Reshaping a minibinder against a type 1 azoreductase

The starting design is a helical minibinder of 84 residues, set against an azoreductase type 1 family protein from Enterobacteriaceae, possibly just one domain of it.

Target: MKILHIDSSPMLKHSSSRKLSQALVEALCQRFAQATIFHRDVGLTPPPHLREETFLALCGKAECENAQIQQEVNDIHAAIDELASCDVLIIGAPMINHSVSSGLKTWIDQVCQAGLTFRFTSAGAVGLLTDKPTFIVSTRGGIYCG

Starting design: MSEFDKKVFELLKRLDELKKEILALAKSEKEKEMYKVLYEFSKEGFLEAAKKRDEEGMEAFVNMLASGLQNVKELEEIEKEEQQ

Predicted starting complex, target first:
Amino acid sequence: MKILHIDSSPMLKHSSSRKLSQALVEALCQRFAQATIFHRDVGLTPPPHLREETFLALCGKAECENAQIQQEVNDIHAAIDELASCDVLIIGAPMINHSVSSGLKTWIDQVCQAGLTFRFTSAGAVGLLTDKPTFIVSTRGGIYCG
Amino acid sequence: MSEFDKKVFELLKRLDELKKEILALAKSEKEKEMYKVLYEFSKEGFLEAAKKRDEEGMEAFVNMLASGLQNVKELEEIEKEEQQ
Repeated sequence: MKILHIDSSPMLKHSSSRKLSQALVEALCQRFAQATIFHRDVGLTPPPHLREETFLALCGKAECENAQIQQEVNDIHAAIDELASCDVLIIGAPMINHSVSSGLKTWIDQVCQAGLTFRFTSAGAVGLLTDKPTFIVSTRGGIYCG
Repeated sequence: MSEFDKKVFELLKRLDELKKEILALAKSEKEKEMYKVLYEFSKEGFLEAAKKRDEEGMEAFVNMLASGLQNVKELEEIEKEEQQ
């Protein structure tokens, strides 16, 4: 079993969504002894916004103009390949200003090139349509000091 | 029975219904075990929230299982369309 684990909180040690999503991944690993975990942190290492040059290169409508565009294309292909190869998707998604984090939105925009559809409601990212079983650990507790 | 106790009871019934629905959609022992883990995790989180009288937390864990069920239902619809 290959597990893709996405963390999207901008906080590290004060994040309930990181703790809960990690606990779910660990529970799966205890049930599936040969589970492999691919972890992507789009909260601490948010992907760059998808710009026109990179989008056109991904669609095959333009050549990569420079090394930065080529690197962005390669990184997006890697994210798509991770998602395509996984058996289950686990997303830690804190609620920030009644929405998901900007890093999570950007990652979704990039991987939608794989023909995946994501839905967001006024309550947050609760309706994801993927070709994978997808489990979202959503928390409402903003950022707390303590 | 208090109003809070009635809510806990109703949401536990909802969790049991969601469990039955998602397990009925499992096509393999691997999927069945994965969906059992999701249910157990959701129920444990729900019960911890209930001990703290955290109604938002209670609803969040029920919604997590409900969202998982909806995702699995939509995968079934996609598979039916591909078999035509």

The binder's second helix lies along the target helix spanning L20 to R31 and reaches the strand residues V88 and F135. Its third helix runs beside the target's V126 to V137 stretch. Every structure and binding effect here is inferred by computation, not measured. Each design is compared with the parent, the best design so far.

Design 1. Problem: Binder residues A50 and E82 make no lasting contact with the target. What comes of A to L at position 50 with E to Y at position 82? Solution: The design ranks worse. L50 stays out of contact, while Y82 meets the target's I108 and D109. The binder shifts and its M34 leaves target F135, which may outweigh that gain.

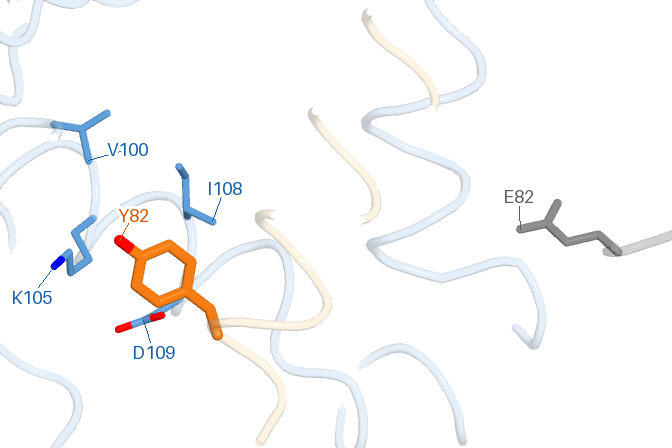
E to Y at position 82 near target I108 and D109, with the old binder overlaid on the new pose (old side chain gray, new orange, target blue). Here and below, any dashes link polar atoms that lie close in one sampled model; the discussion ignores those that don't recur across predictions.

Design 2. Problem: Binder M34 nestles among the target's M1, F32, V88, P133 and F135. What does M to Q at position 34 do? Solution: Predicted affinity falls sharply. Q34 keeps only F32, probably because a polar amide suits this greasy pocket poorly.

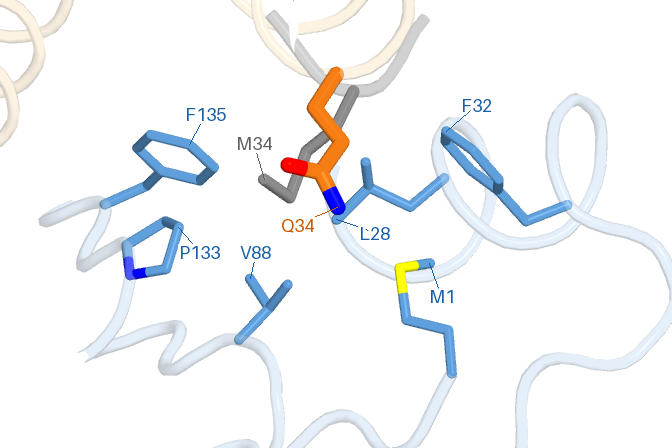
M to Q at position 34, among target F32, V88 and F135.

Design 3. Problem: Binder L38 rests against target L24 and F135. What if L to M at position 38 accompanies M to Q at position 34, the pocket residue? Solution: This ranks far lower, and the binder cannot be placed reliably. Q34 alone was already costly, so the effect of M38 is unknown.

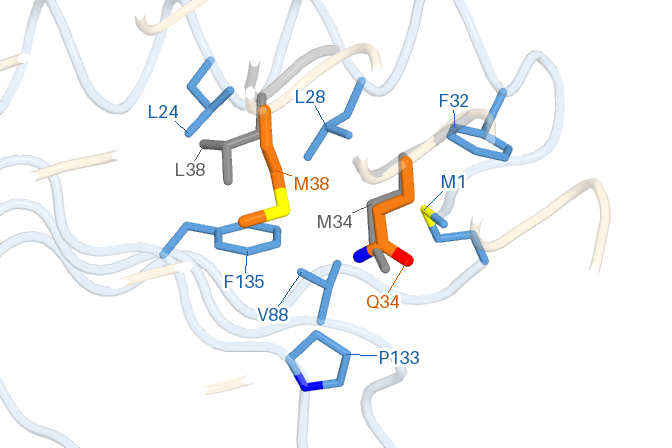
M to Q at position 34 and L to M at position 38, overlaid on the parent's pose near target L24, F32 and F135.

Design 4. Problem: How does M to H at position 34 fare in that same pocket? Solution: It ranks far worse, with no dependable binding arrangement. A rigid, polar ring is probably a poor match for the hydrophobic walls.

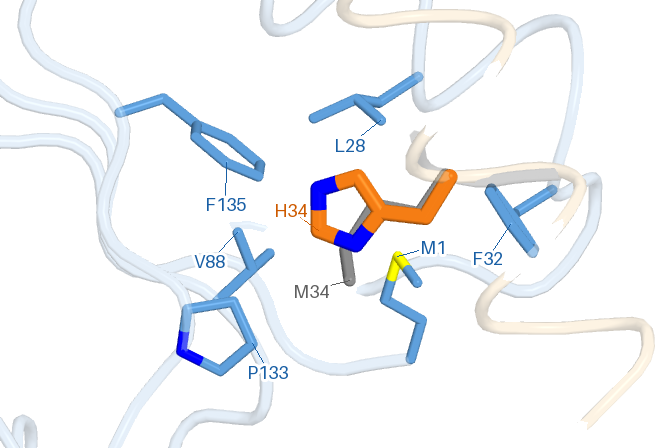
M to H at position 34, overlaid on the parent's pose near target F32, V88 and P133.

Design 5. Problem: Binder N71 hydrogen bonds to the backbone of target T134, and binder L75 touches target D131 and P133. What follows from N to L at position 71 with L to I at position 75? Solution: The pair is predicted to destabilize the complex greatly. The binder moves, bringing I75 to target V126 and T130. L71 still touches T134, but its side chain cannot hydrogen bond. Either substitution could be responsible.

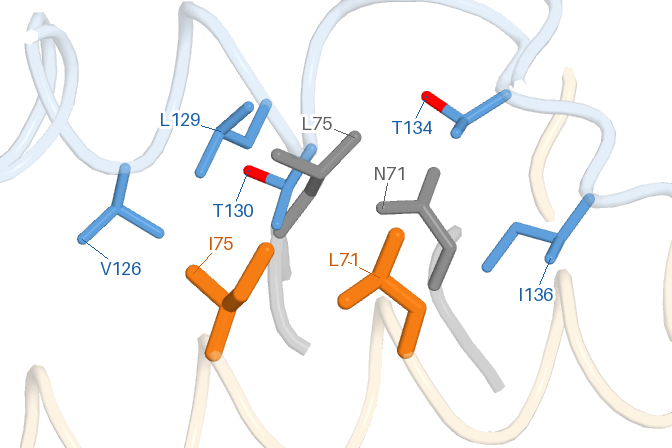
N to L at position 71 and L to I at position 75 near target V126, T130 and T134, with the old binder overlaid on the new pose.

Design 6. Problem: Binder S67 hydrogen bonds to the backbone of target V126. What about S to L at position 67? Solution: The ranking hardly moves, and the parent stays. L67 leans on target A125, perhaps making up for the lost bond.

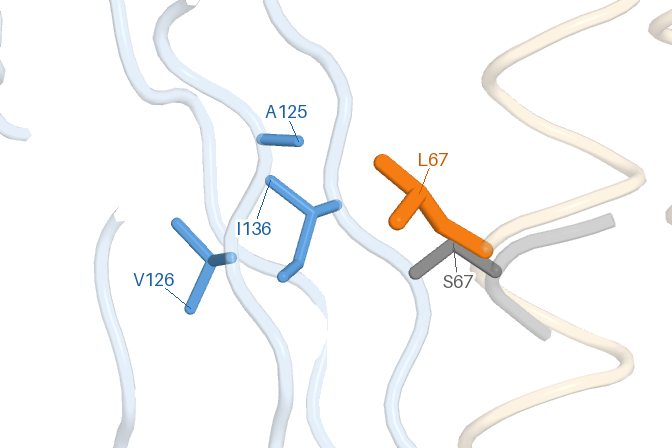
S to L at position 67, beside target A125 and V126.

Design 7. Problem: Binder K30 touches target M1 and F32 and forms a salt bridge with D87, while binder G68 grazes target T134 and F135. How do K to L at position 30 and G to D at position 68 fare? Solution: Predicted affinity falls steeply, and the binder shifts. L30 retains only F32, and D68 presses on F135. The lost salt bridge or the charge against a hydrophobic ring could be to blame.

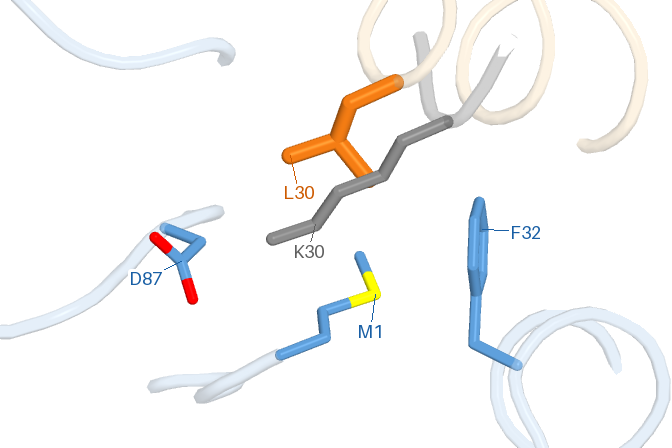
K to L at position 30, near target M1, F32 and D87.

Design 8. Problem: Binder L38 contacts target L24 and F135, while binder A60 has no regular partner. What happens with L to F at position 38 and A to M at position 60? Solution: The design ranks better and becomes the parent. F38 additionally reaches target I90, and M60 finds target T139. Target F135 trades the binder's M34 and Y35 for its F41 and M64. Fuller packing probably helps, though neither substitution can take sole credit.

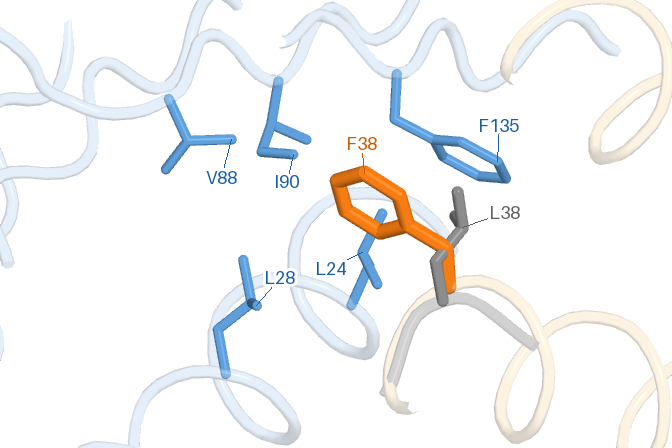
L to F at position 38, among target L24, I90 and F135.

Design 9. Problem: In this parent, binder N71 only brushes target V126, G127, L128 and T134. What does N to L at position 71 do alone? Solution: Predicted affinity is essentially unchanged, so N71 stays. The binder shifts, and L71 meets target I136 as contacts with D131 and L129 fade. This hints that I75 hurt design 5, although N71 had a hydrogen bond to lose then.

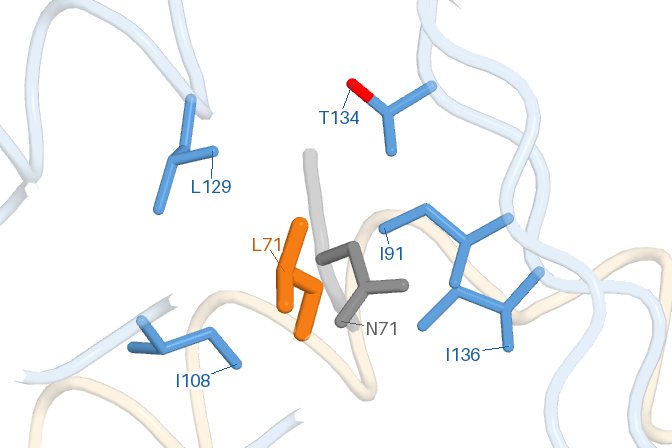
N to L at position 71 near target T134 and I136, with the old binder overlaid on the new pose.

Design 10. Problem: Binder F38 touches target L24, I90 and F135, and binder L65 skims that same F135. What results from F to A at position 38 with L to V at position 65? Solution: The design ranks about level, and the parent is kept. A38 touches only F135, and V65 has no stable contact. The binder resettles with its E31 and Y35 against target P133, which may offset the missing ring.

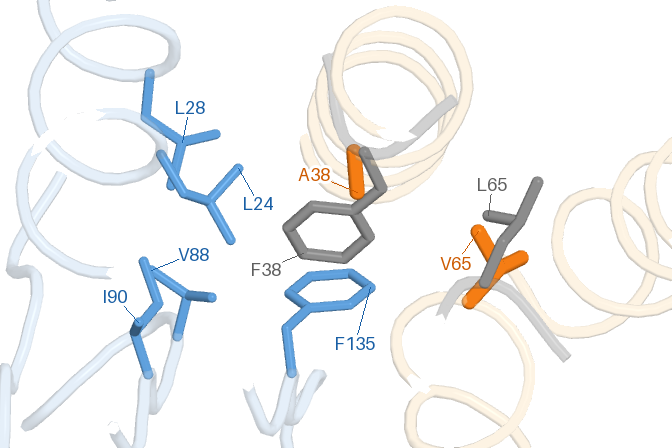
F to A at position 38 and L to V at position 65, near target L24, I90 and F135.

Design 11. Problem: Binder F38 sits among target L24, I90 and F135, and binder M64 covers target F135 and V137. How about F to Y at position 38 with M to R at position 64? Solution: It ranks much lower, and its placement is uncertain. Both substitutions bring polar groups to a hydrophobic surface, so either may be the cause.

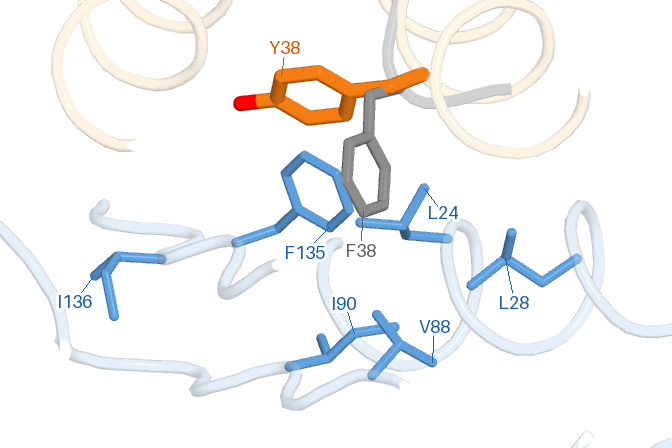
F to Y at position 38, near target L24, I90 and F135.

Design 12. Problem: Binder M34 now contacts target M1, F32, V88 and P133. What does M to V at position 34 bring? Solution: The substitution is predicted to stabilize the complex and is carried forward. V34 keeps all those partners, binder F38 gains target V88, and binder E31 and Y35 reach target P133. A compact hydrophobic side chain may let its neighbors settle closer.

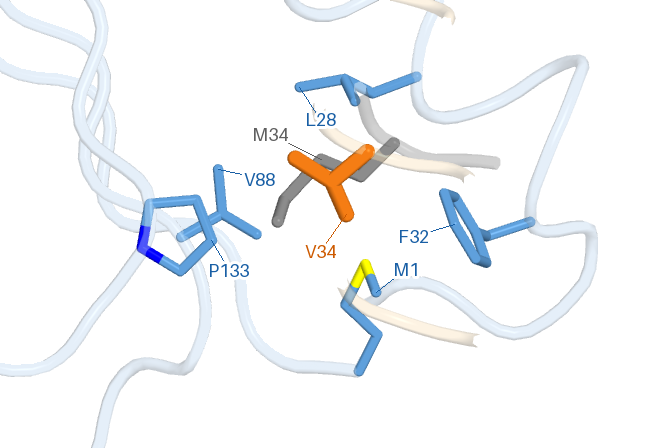
M to V at position 34, among target M1, F32, V88 and P133.

Design 13. Problem: Binder V37 lies against target A27, L28 and R31. What is the effect of V to Y at position 37? Solution: Predicted affinity drops a long way. Y37 adds target L24, but binder V34 loses target M1 and binder E56 loses its salt bridge to target R140. The ring may be too bulky between the helices.

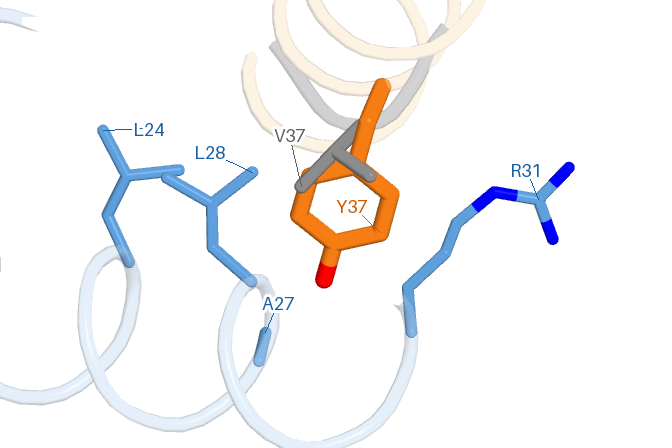
V to Y at position 37, beside target L24, A27, L28 and R31.

Design 14. Problem: Binder E33 forms a salt bridge with target R31 and touches F32, while binder L65 lightly meets target F135. What do E to Y at position 33 and L to S at position 65 do? Solution: The design ranks far worse. Y33 touches R31 and F32 without the charge pairing, S65 is out of contact, and binder F38 loses target V88 and I90. The missing salt bridge is a plausible cause, but serine might also weaken the binder's own core.

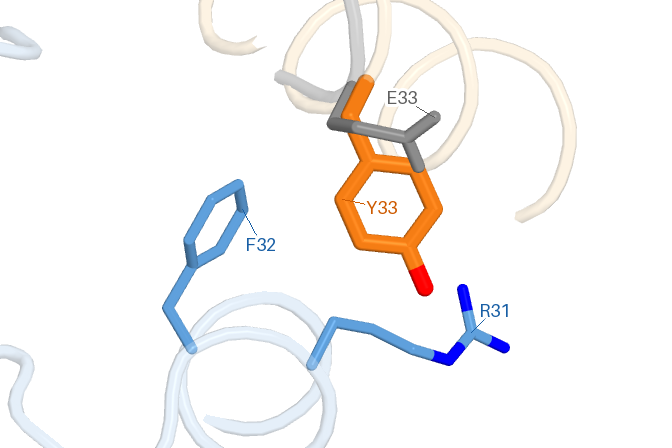
E to Y at position 33, beside target R31 and F32.

Design 15. Problem: Binder V34 fills the pocket by target M1, F32, V88 and P133, while binder F38 spans target L24, V88, I90 and P133 through F135. What if V to M at position 34 and F to L at position 38 restore the starting residues? Solution: This ranks lower. M34 trades M1 for F135, and L38 holds only F135. Valine and phenylalanine seem to fill this patch better.

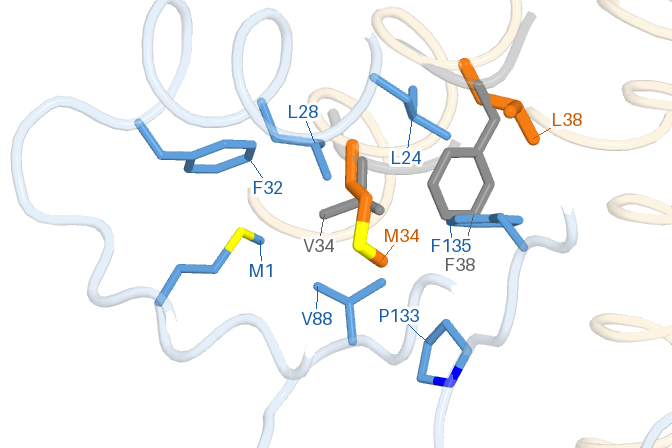
V to M at position 34 and F to L at position 38, among target L24, V88, P133 and F135.

Design 16. Problem: Binder E33 pairs with target R31 and touches F32, and binder V37 meets target A27, L28 and R31. How do E to Q at position 33 and V to E at position 37 fare? Solution: They are predicted to destabilize the complex severely. The binder sits in another orientation, with Q33 disengaged and E37 against target L20. Losing the salt bridge, or putting a charge at a hydrophobic contact, could explain it.

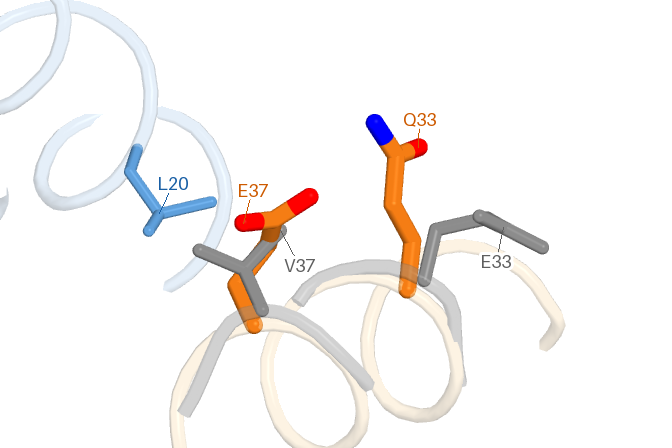
V to E at position 37 and E to Q at position 33 near target L20, with the old binder overlaid on the new pose.

The best overall is design 12, which ranks higher than the start and has a confidently predicted interface. It carries M to V at position 34, L to F at position 38 and A to M at position 60.

Final design: MSEFDKKVFELLKRLDELKKEILALAKSEKEKEVYKVFYEFSKEGFLEAAKKRDEEGMEMFVNMLASGLQNVKELEEIEKEEQQ

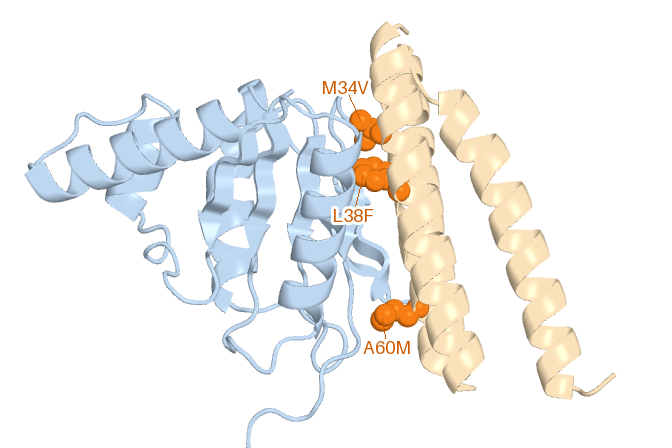
The final complex, with the target pale blue, the binder pale orange and side chains that differ from the start as orange spheres.

For this target, the predictions favor a hydrophobic face on the binder's second helix. Position 34 does best with valine in the pocket by target F32, V88 and P133, and poorly with glutamine or histidine. Position 37 appears to need a small nonpolar side chain. Phenylalanine at 38 bridges target L24, I90 and F135, though a design with alanine there held level. Binder F41, F61 and M64 extend the hydrophobic cover, and M60 reaches target T139. Leucine is tolerated at 67 and, in one parent, at 71.

Around the rim, the favored design pairs binder E33 and E40 with target R31, E56 with R140, and E74 with R119. Designs replacing E33 or K30 ranked far lower, always with a second substitution that could share the blame. Above all, the predictions argue against bulk at position 37 and against polar or charged groups in the hydrophobic center.